# Nanobody changes against a Cyanovirin-N domain-containing protein

The target is a Cyanovirin-N domain-containing protein from leotiomyceta.

Target sequence: MHFQTLLPAAVLLLATTVQGAHITWKRHSTNTCNDSGGQWHQATPGQCNALSETDRAIEIYVDDRNCNFVAYANQGCTGAVQHKYHGRGCHDMRSNDWSLRMEC

Starting nanobody, numbered sequentially along the chain: QVQLQESGGGLEQPGGSLRLSCATSGVPFSLLNPGWYRQAPGKQRELVATFEDAENIRYADFVEGRFTISRDNAKNTVYLQMNGLRPEDTAVYYCHALLLDLATLRVYEYWGQGTQVTVSS

A model of the two together, with the target as the first chain:
């Protein structure tokens, strides 16, 4: 599979090399991601995403191995880095996470 | 355009069985990751079982081996076999499917209208 009109293929890493980093994700109110969760979002690099006291986990459906979803102790992606999430699946947020930002 | 239609709900006694079906249309079935959720009155909608890809299935812990998700690709249908029914299984059961758009990497989420399962107490 090859998109010749958009950019040169690198081995691509395929559709993911067509456009930089992609994390497709949602918030969950359980630590097992067994609730239906919020809406699916496509992350924007550098954009800060707020969390609330009811957010117990995040689920990642599409991930990018060159990036992390970095959790912060305060809103606005400030304060201590609590954890770096990557990889498809349910991620129990055991730390006191109040915001997330995709960082590559 | 993607449509999900459930059937097979009804009234059953504790320990009984039901089989739910969800017919899909509007997109090739092989592109969907289908599953089942349920919602009891006053509670959040919760996962029952889902295909995470063609070969991997996730069950909620409360299933405890009593329910089995399966699919028939020739009929574009996903099933939930429910055995050992308990009163706490009483809920509306929703067919669910995810579709990944490979061009944009967006995920589209589809829900059926639901089918009522009632297990007498």
């Amino acid at each position: 599979m090859h998109f010749q009109t958009l950019l040169p293929a690198a081995v691509l890493l395929l559709a993911t090399t067509v456009q930089g980093a992609h994390i497709t994700w949602k918030r969950h109110s359980t630590n097992t991601c067994n609730d239906s969760g919020g809406q699916w979002h496509q992350a924007t690099p550098g954009q800060c995403n707020a969390l609330s006291e009811t957010d117990r986990a995040i689920e990642i459906y599409v991930d990018d191995r060159n990036c992390n979803f970095v959790a912060y102790a305060n809103q606005g992606c400030t304060g201590a880095v609590q954890h770096k999430y990557h990889g498809r699946g349910c991620h129990d947020m055991r730390s006191n996470d109040w915001s997330l930002r995709m960082e590559c | 355009q993607v449509q999900l239609q459930e059937s097979g709900g009804g009234l059953e006694q504790p320990g009984g069985s039901l089989r739910l079906s969800c017919a899909t249309s509007g997109v090739p079935f092989s592109l969907l990751n289908p599953g089942w959720y349920r919602q009891a009155p006053g509670k959040q909608r919760e996962l029952v079982a889902t295909f995470e890809d063609a070969e991997n299935i996730r069950y909620a812990d409360f299933v405890e081996g009593r329910f089995t998700i399966s699919r028939d690709n020739a009929k574009n249908t996903v099933y939930l076999q429910m055995n050992g029914l308990r009163p706490e299984d009483t809920a509306v059961y929703y067919c669910h499917a995810l579709l990944l758009d490979l061009a944009t990497l967006r995920v589209y989420e589809y829900w059926g209208q639901g089918t009522q399962v009632t297990v007498s107490s």

Every complex described here is a computed model, and every outcome is predicted rather than measured.

## E52->R + L102->E + R106->P

With E52->R + L102->E + R106->P, predicted affinity falls far below that of the starting nanobody, which serves as the baseline. In the baseline, binder E52 in CDR2 has a backbone hydrogen bond with target R88, while L102 and R106 in CDR3 only graze target A15 and Q42. The mutant has no reliable docked position, so the loss cannot be traced to any one change.

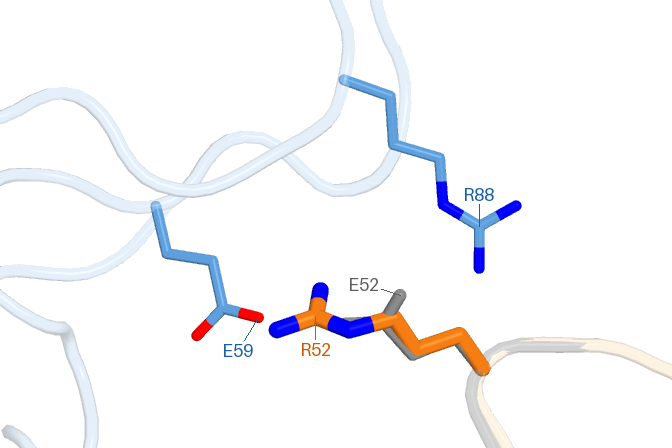
E52->R overlaid on the baseline pose, with the old side chain in gray, the new one in orange and target E59 and R88 in blue. Each close-up shows one of several predicted models, with close polar atoms joined by dashes; the text goes by what most predictions agree on, which may be fewer bonds.

## N33->Y

N33->Y is computed to be strongly unfavorable. Binder N33 in CDR1 hydrogen bonds to target Y61, and with tyrosine in its place the nanobody cannot be placed with any certainty. The much larger ring may not fit where the short amide does.

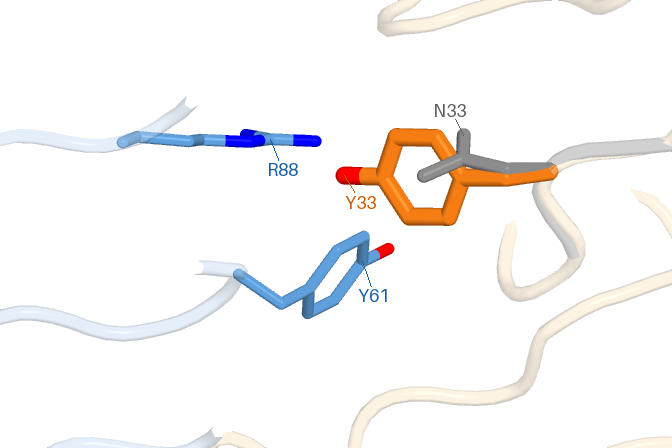
N33->Y overlaid on the baseline pose, beside target Y61 and R88.

## N33->G + E52->D + L100->I

Combining N33->G + E52->D + L100->I lowers predicted affinity sharply. The original residues contact target Y61, R88 and V62, respectively, and the mutant yields no dependable complex. Glycine has no side chain to offer Y61, which is a possible cause, but the changes are not separated here.

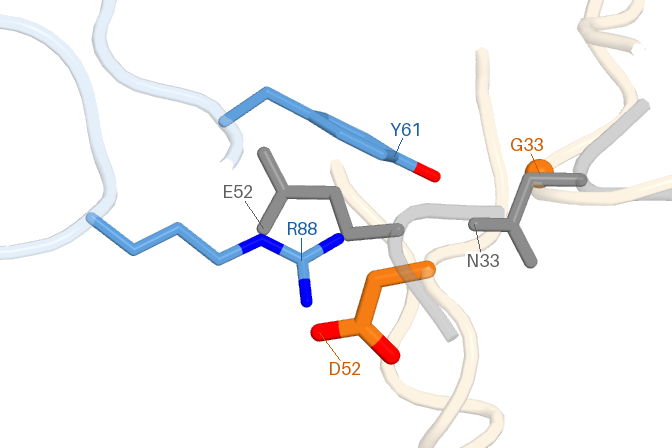
E52->D and N33->G laid onto the baseline pose, with target Y61 and R88.

## R58->L + L98->D + L105->M

For R58->L + L98->D + L105->M, predicted affinity falls steeply. In the baseline, binder R58 in CDR2 hydrogen bonds to target N34 and forms a salt bridge with target E59. In CDR3, L98 rests against target W40 and Y61, and L105 against target H22. The mutant has no well-defined binding mode. Removing arginine's polar contacts and putting a carboxylate against aromatic rings could both be costly.

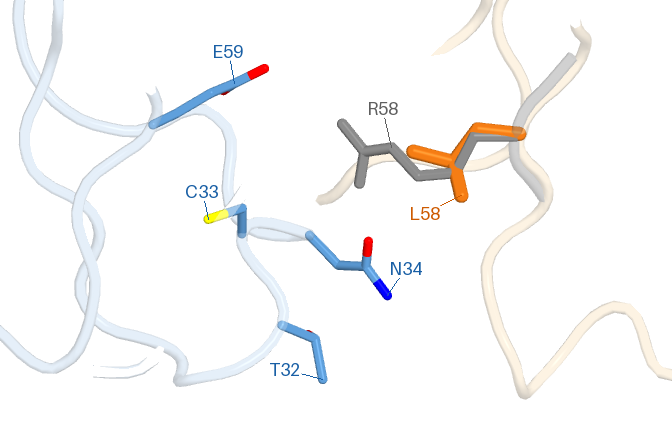
R58->L laid onto the baseline pose, near target T32, C33, N34 and E59.

## L98->I

L98->I raises predicted affinity, and this mutant becomes the baseline. Leucine touches target W40 and Y61, whereas isoleucine keeps only Y61. Elsewhere, binder R106 settles against target Q42, and binder R58 loses its salt bridge to target E59. These contacts do not clearly explain the gain, though a side chain that stays hydrophobic and branches nearer the backbone may suit the shape of CDR3.

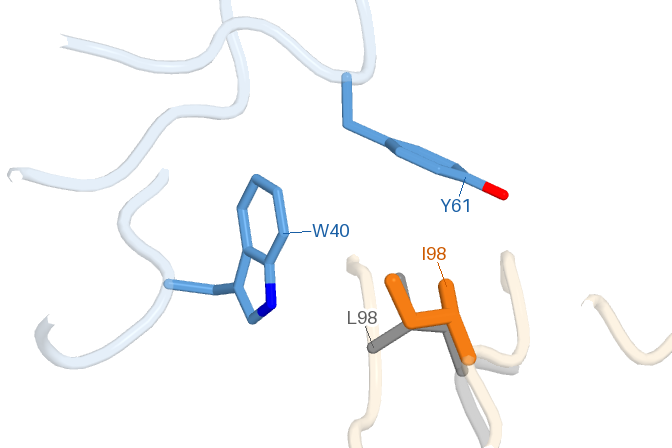
L98->I beside target W40 and Y61.

## E109->D

The change E109->D is computed to be highly unfavorable. Binder E109 in CDR3 forms a salt bridge with target K26, and it both hydrogen bonds to and lies against target W40. Aspartate keeps the charge but is one carbon shorter, and the mutant's placement is uncertain. No new contacts are available to show why shortening is so costly in this baseline.

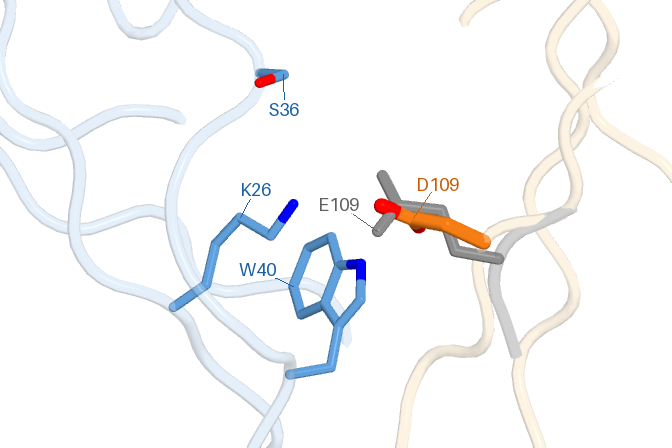
E109->D overlaid on the baseline pose, with target K26, S36 and W40.

## L105->G

With L105->G, predicted affinity falls a long way. Binder L105 lies against target H22 and V62 and has backbone hydrogen bonds with target T24 and Q42. No convincing complex emerges for the mutant. Glycine removes the hydrophobic side chain and probably also loosens the backbone that makes those bonds.

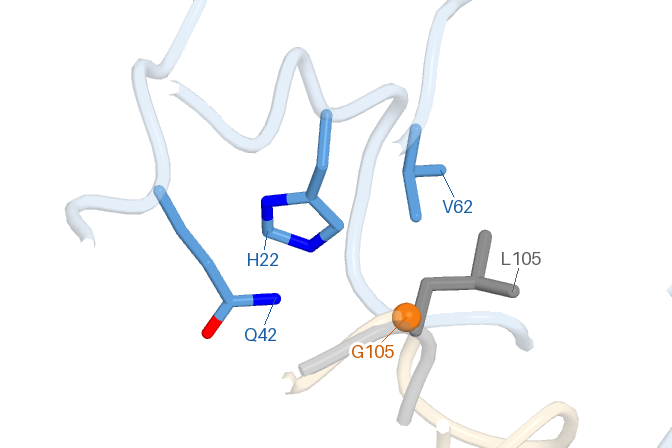
L105->G with target H22, Q42 and V62.

## I98->H

I98->H brings a large fall in predicted affinity. Histidine still touches target Y61 and even adds a hydrogen bond to it, but binder V107 loses contact with target T24. An aliphatic residue seems to suit position 98 better than a polar ring, and an added hydrogen bond need not pay for disturbed packing nearby.

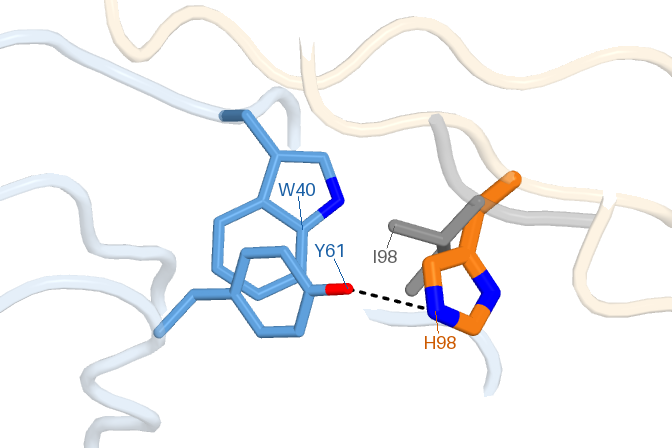
I98->H next to target W40 and Y61.

## R58->W + I98->S

The pair R58->W + I98->S is computed to be very unfavorable. It replaces the arginine that hydrogen bonds to target N34 with a bulky ring, and the isoleucine against target Y61 with a small polar residue. The mutant does not dock reliably. Either change could be responsible, although the result fits a hydrophobic preference at position 98.

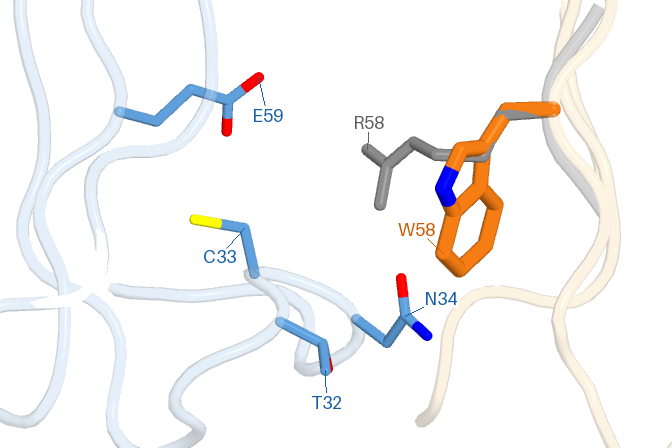
R58->W laid onto the baseline pose, near target T32, C33, N34 and E59.

## E52->D

On its own, E52->D leaves predicted affinity about the same and is not carried forward. The backbone hydrogen bond with target R88 survives, apparently indifferent to the length of the acidic side chain. This hints that the earlier loss with N33->G + E52->D + L100->I owes more to the other two changes.

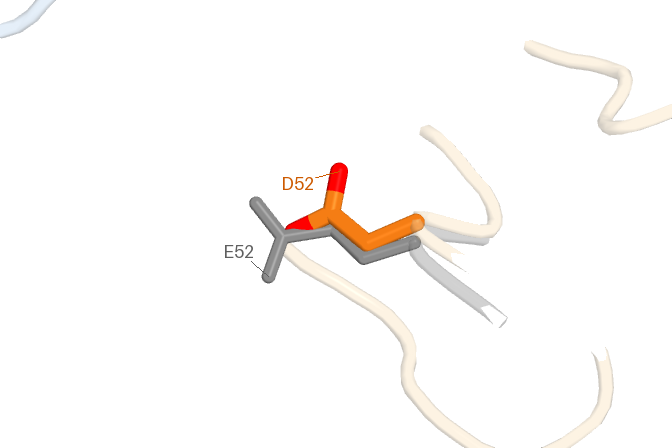
E52->D, with no target residue close enough to be drawn.

## D53->W + N56->T + E109->D

Predicted affinity rises with D53->W + N56->T + E109->D, and all three changes enter the baseline. Binder D53 in CDR2 has no lasting target contact, whereas tryptophan lies against target Y61 and R88. Position 56 makes no steady contact before or after, and binder E52 loses its backbone bond with R88.

Binder D109 keeps glutamate's contacts with target K26 and W40, even though the same change alone is computed to be highly unfavorable. Its effect evidently depends on the rest of the sequence. The new tryptophan packing is a plausible source of the gain, but this mutant does not isolate it.

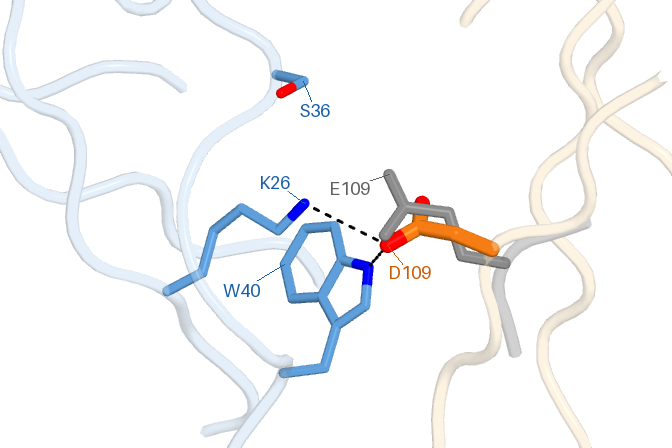
E109->D with target K26, S36 and W40.

## R106->A

R106->A is computed to be favorable and joins the baseline. Arginine rests on target Q42, while alanine hardly reaches it, and binder L105 also loses its backbone hydrogen bond with Q42. The contacts therefore do not account for the improvement.

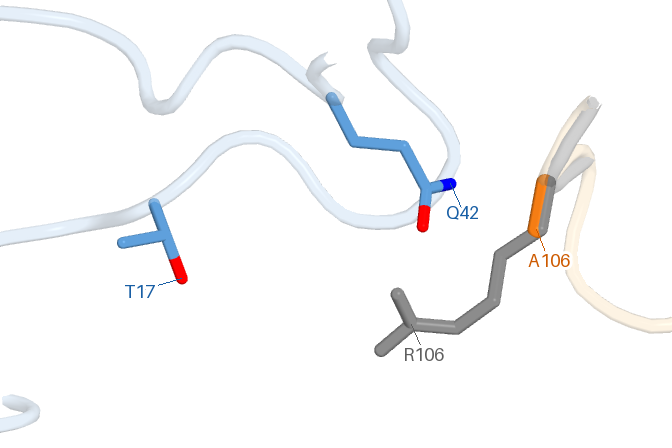
R106->A near target T17 and Q42.

## W53->F

With W53->F, predicted affinity is essentially unchanged, so the baseline keeps tryptophan. Phenylalanine covers the same target residues, Y61 and R88, suggesting that the smaller ring provides enough surface.

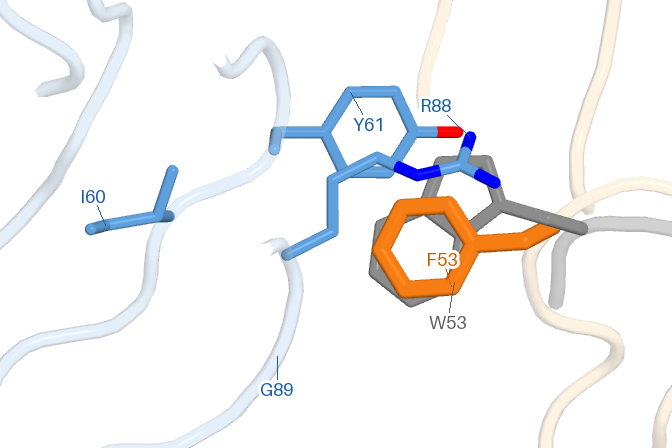
W53->F among target I60, Y61, R88 and G89.

## W53->L

W53->L holds predicted affinity about level and is not adopted. Leucine also contacts target Y61 and R88, and binder L100 gains contact with Y61. Since tryptophan, phenylalanine and leucine fare alike, position 53 appears to call for hydrophobic bulk, with or without an aromatic ring.

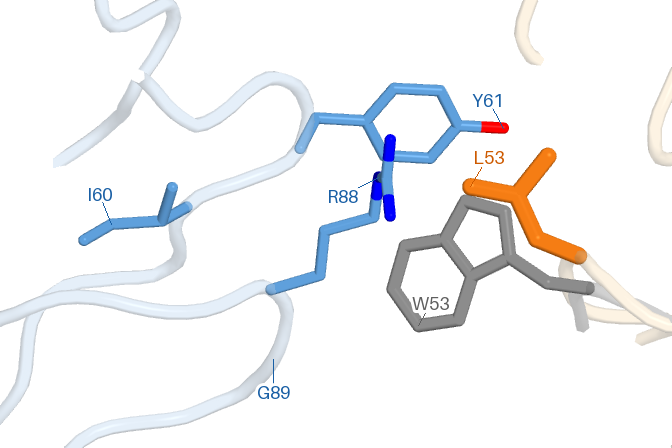
W53->L among target I60, Y61, R88 and G89.

## T104->L

T104->L is computed to be unfavorable. This CDR3 position keeps its backbone hydrogen bond with target Q42, and the leucine side chain adds no contact. Neighboring binder L105 regains a backbone bond with Q42 but comes away from target V62, a trade that may explain the loss.

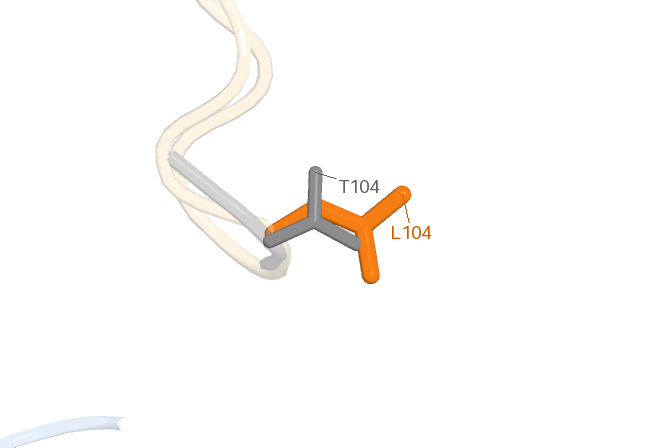
T104->L, with no target residue near enough to appear.

## L100->V + T104->H

Under L100->V + T104->H, predicted affinity falls sharply. Binder position 100 shifts its contact from target V62 to Y61. Histidine at 104 loses the backbone bond with target Q42 and only brushes that residue, while binder L105 leaves V62. This stretch of CDR3 seems less well seated, though the share due to each change is unknown.

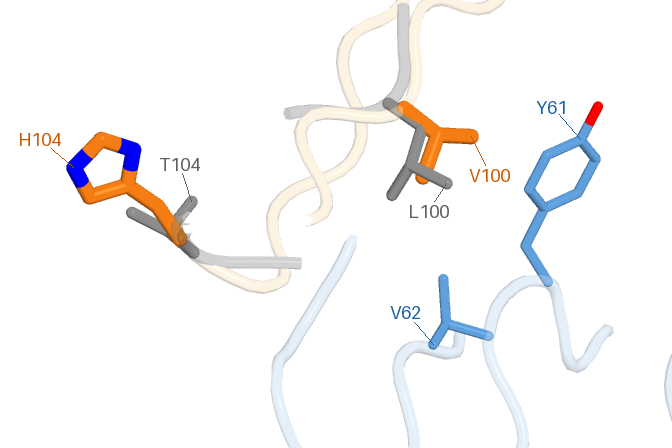
L100->V and T104->H with target Y61 and V62.

## N33->D + E52->R

N33->D + E52->R raises predicted affinity, and both changes pass into the baseline. Binder D33 keeps the hydrogen bond to target Y61. Binder E52 has no steady contact at this stage, whereas arginine forms a salt bridge with target E59 and lies against Y61. Binder W53 gains a hydrogen bond to the Y61 backbone, binder R58 switches its hydrogen bond from target N34 to the backbone of target C33, and binder L100 leaves target V62.

Placing a positive charge near E59 is a likely benefit. However, E52->R also appears in the first mutant, where predicted affinity falls steeply. It may need partners such as D33 or W53, or the other changes in that mutant may mask its value.

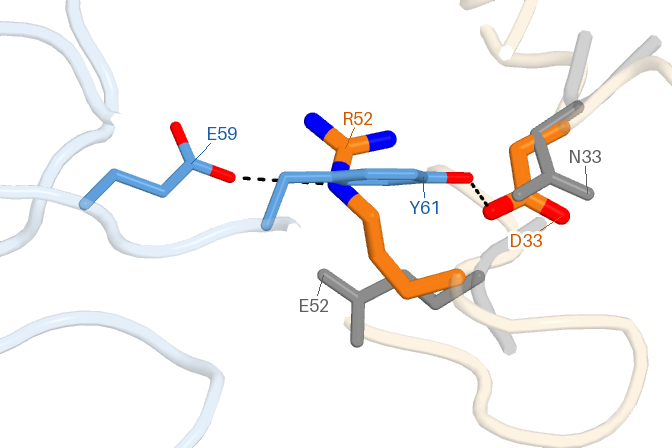
N33->D and E52->R beside target E59 and Y61.

## L31->N + W53->D + D109->E

L31->N + W53->D + D109->E is computed to be strongly unfavorable. Binder position 31 in CDR1 has no stable target contact with either residue. Aspartate at 53 forms a salt bridge with target R88 but gives up tryptophan's packing against Y61 and R88 and its bond to the Y61 backbone. Glutamate at 109 keeps the salt bridge to target K26 and still touches target W40, but no longer hydrogen bonds to it. Binder L100 returns to target V62. The lost hydrophobic cover at 53 plausibly outweighs the new salt bridge, although the other changes may contribute.

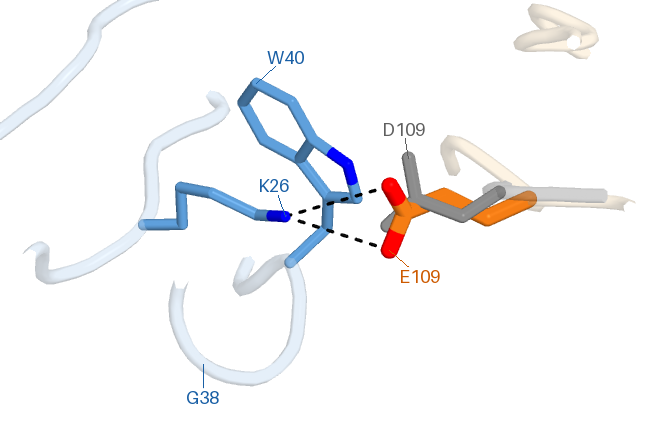
D109->E with target K26, G38 and W40.

## The resulting nanobody

The best design carries N33->D + E52->R + D53->W + N56->T + L98->I + R106->A + E109->D. Its predicted affinity is far above that of the starting nanobody, and its modeled interface is well defined.

Final sequence: QVQLQESGGGLEQPGGSLRLSCATSGVPFSLLDPGWYRQAPGKQRELVATFRWAETIRYADFVEGRFTISRDNAKNTVYLQMNGLRPEDTAVYYCHAILLDLATLAVYDYWGQGTQVTVSS

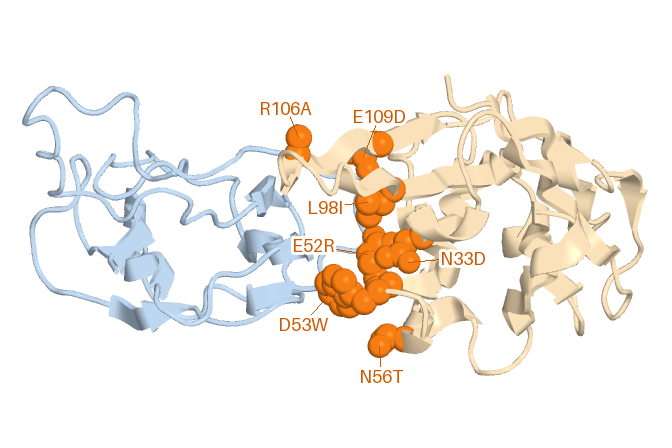
The whole final complex, with the target in pale blue, the binder in pale orange and the side chains that differ from the start as orange spheres.

## What this target wants from a binder

The predictions favor a binder that surrounds target Y61. That means a short hydrogen-bonding side chain at binder position 33, a sizable hydrophobic one at 53 that also covers target R88, and aliphatic residues at 98, 100 and 107, with isoleucine preferred at 98. They also favor complementary charges: arginine at 52 facing target E59, in the company of binder D33, and an acid at 109 facing target K26 and W40. Whether aspartate or glutamate suits 109 appears to depend on the surrounding sequence.

The favored designs keep binder T104 and L105, with their backbone bonds to target Q42 and T24 and the leucine against target H22, and they have alanine rather than arginine at 106. Binder R58 bonds to the backbone of target C33. The unvaried framework completes the interface, with Y37 and W111 on target S36, Q44 on target S29 and L47 on target N34.

The predictions disfavor tyrosine at 33, histidine and probably other polar residues at 98, leucine at 104 and glycine at 105. They also argue against giving up hydrophobic packing merely to gain a hydrogen bond or salt bridge.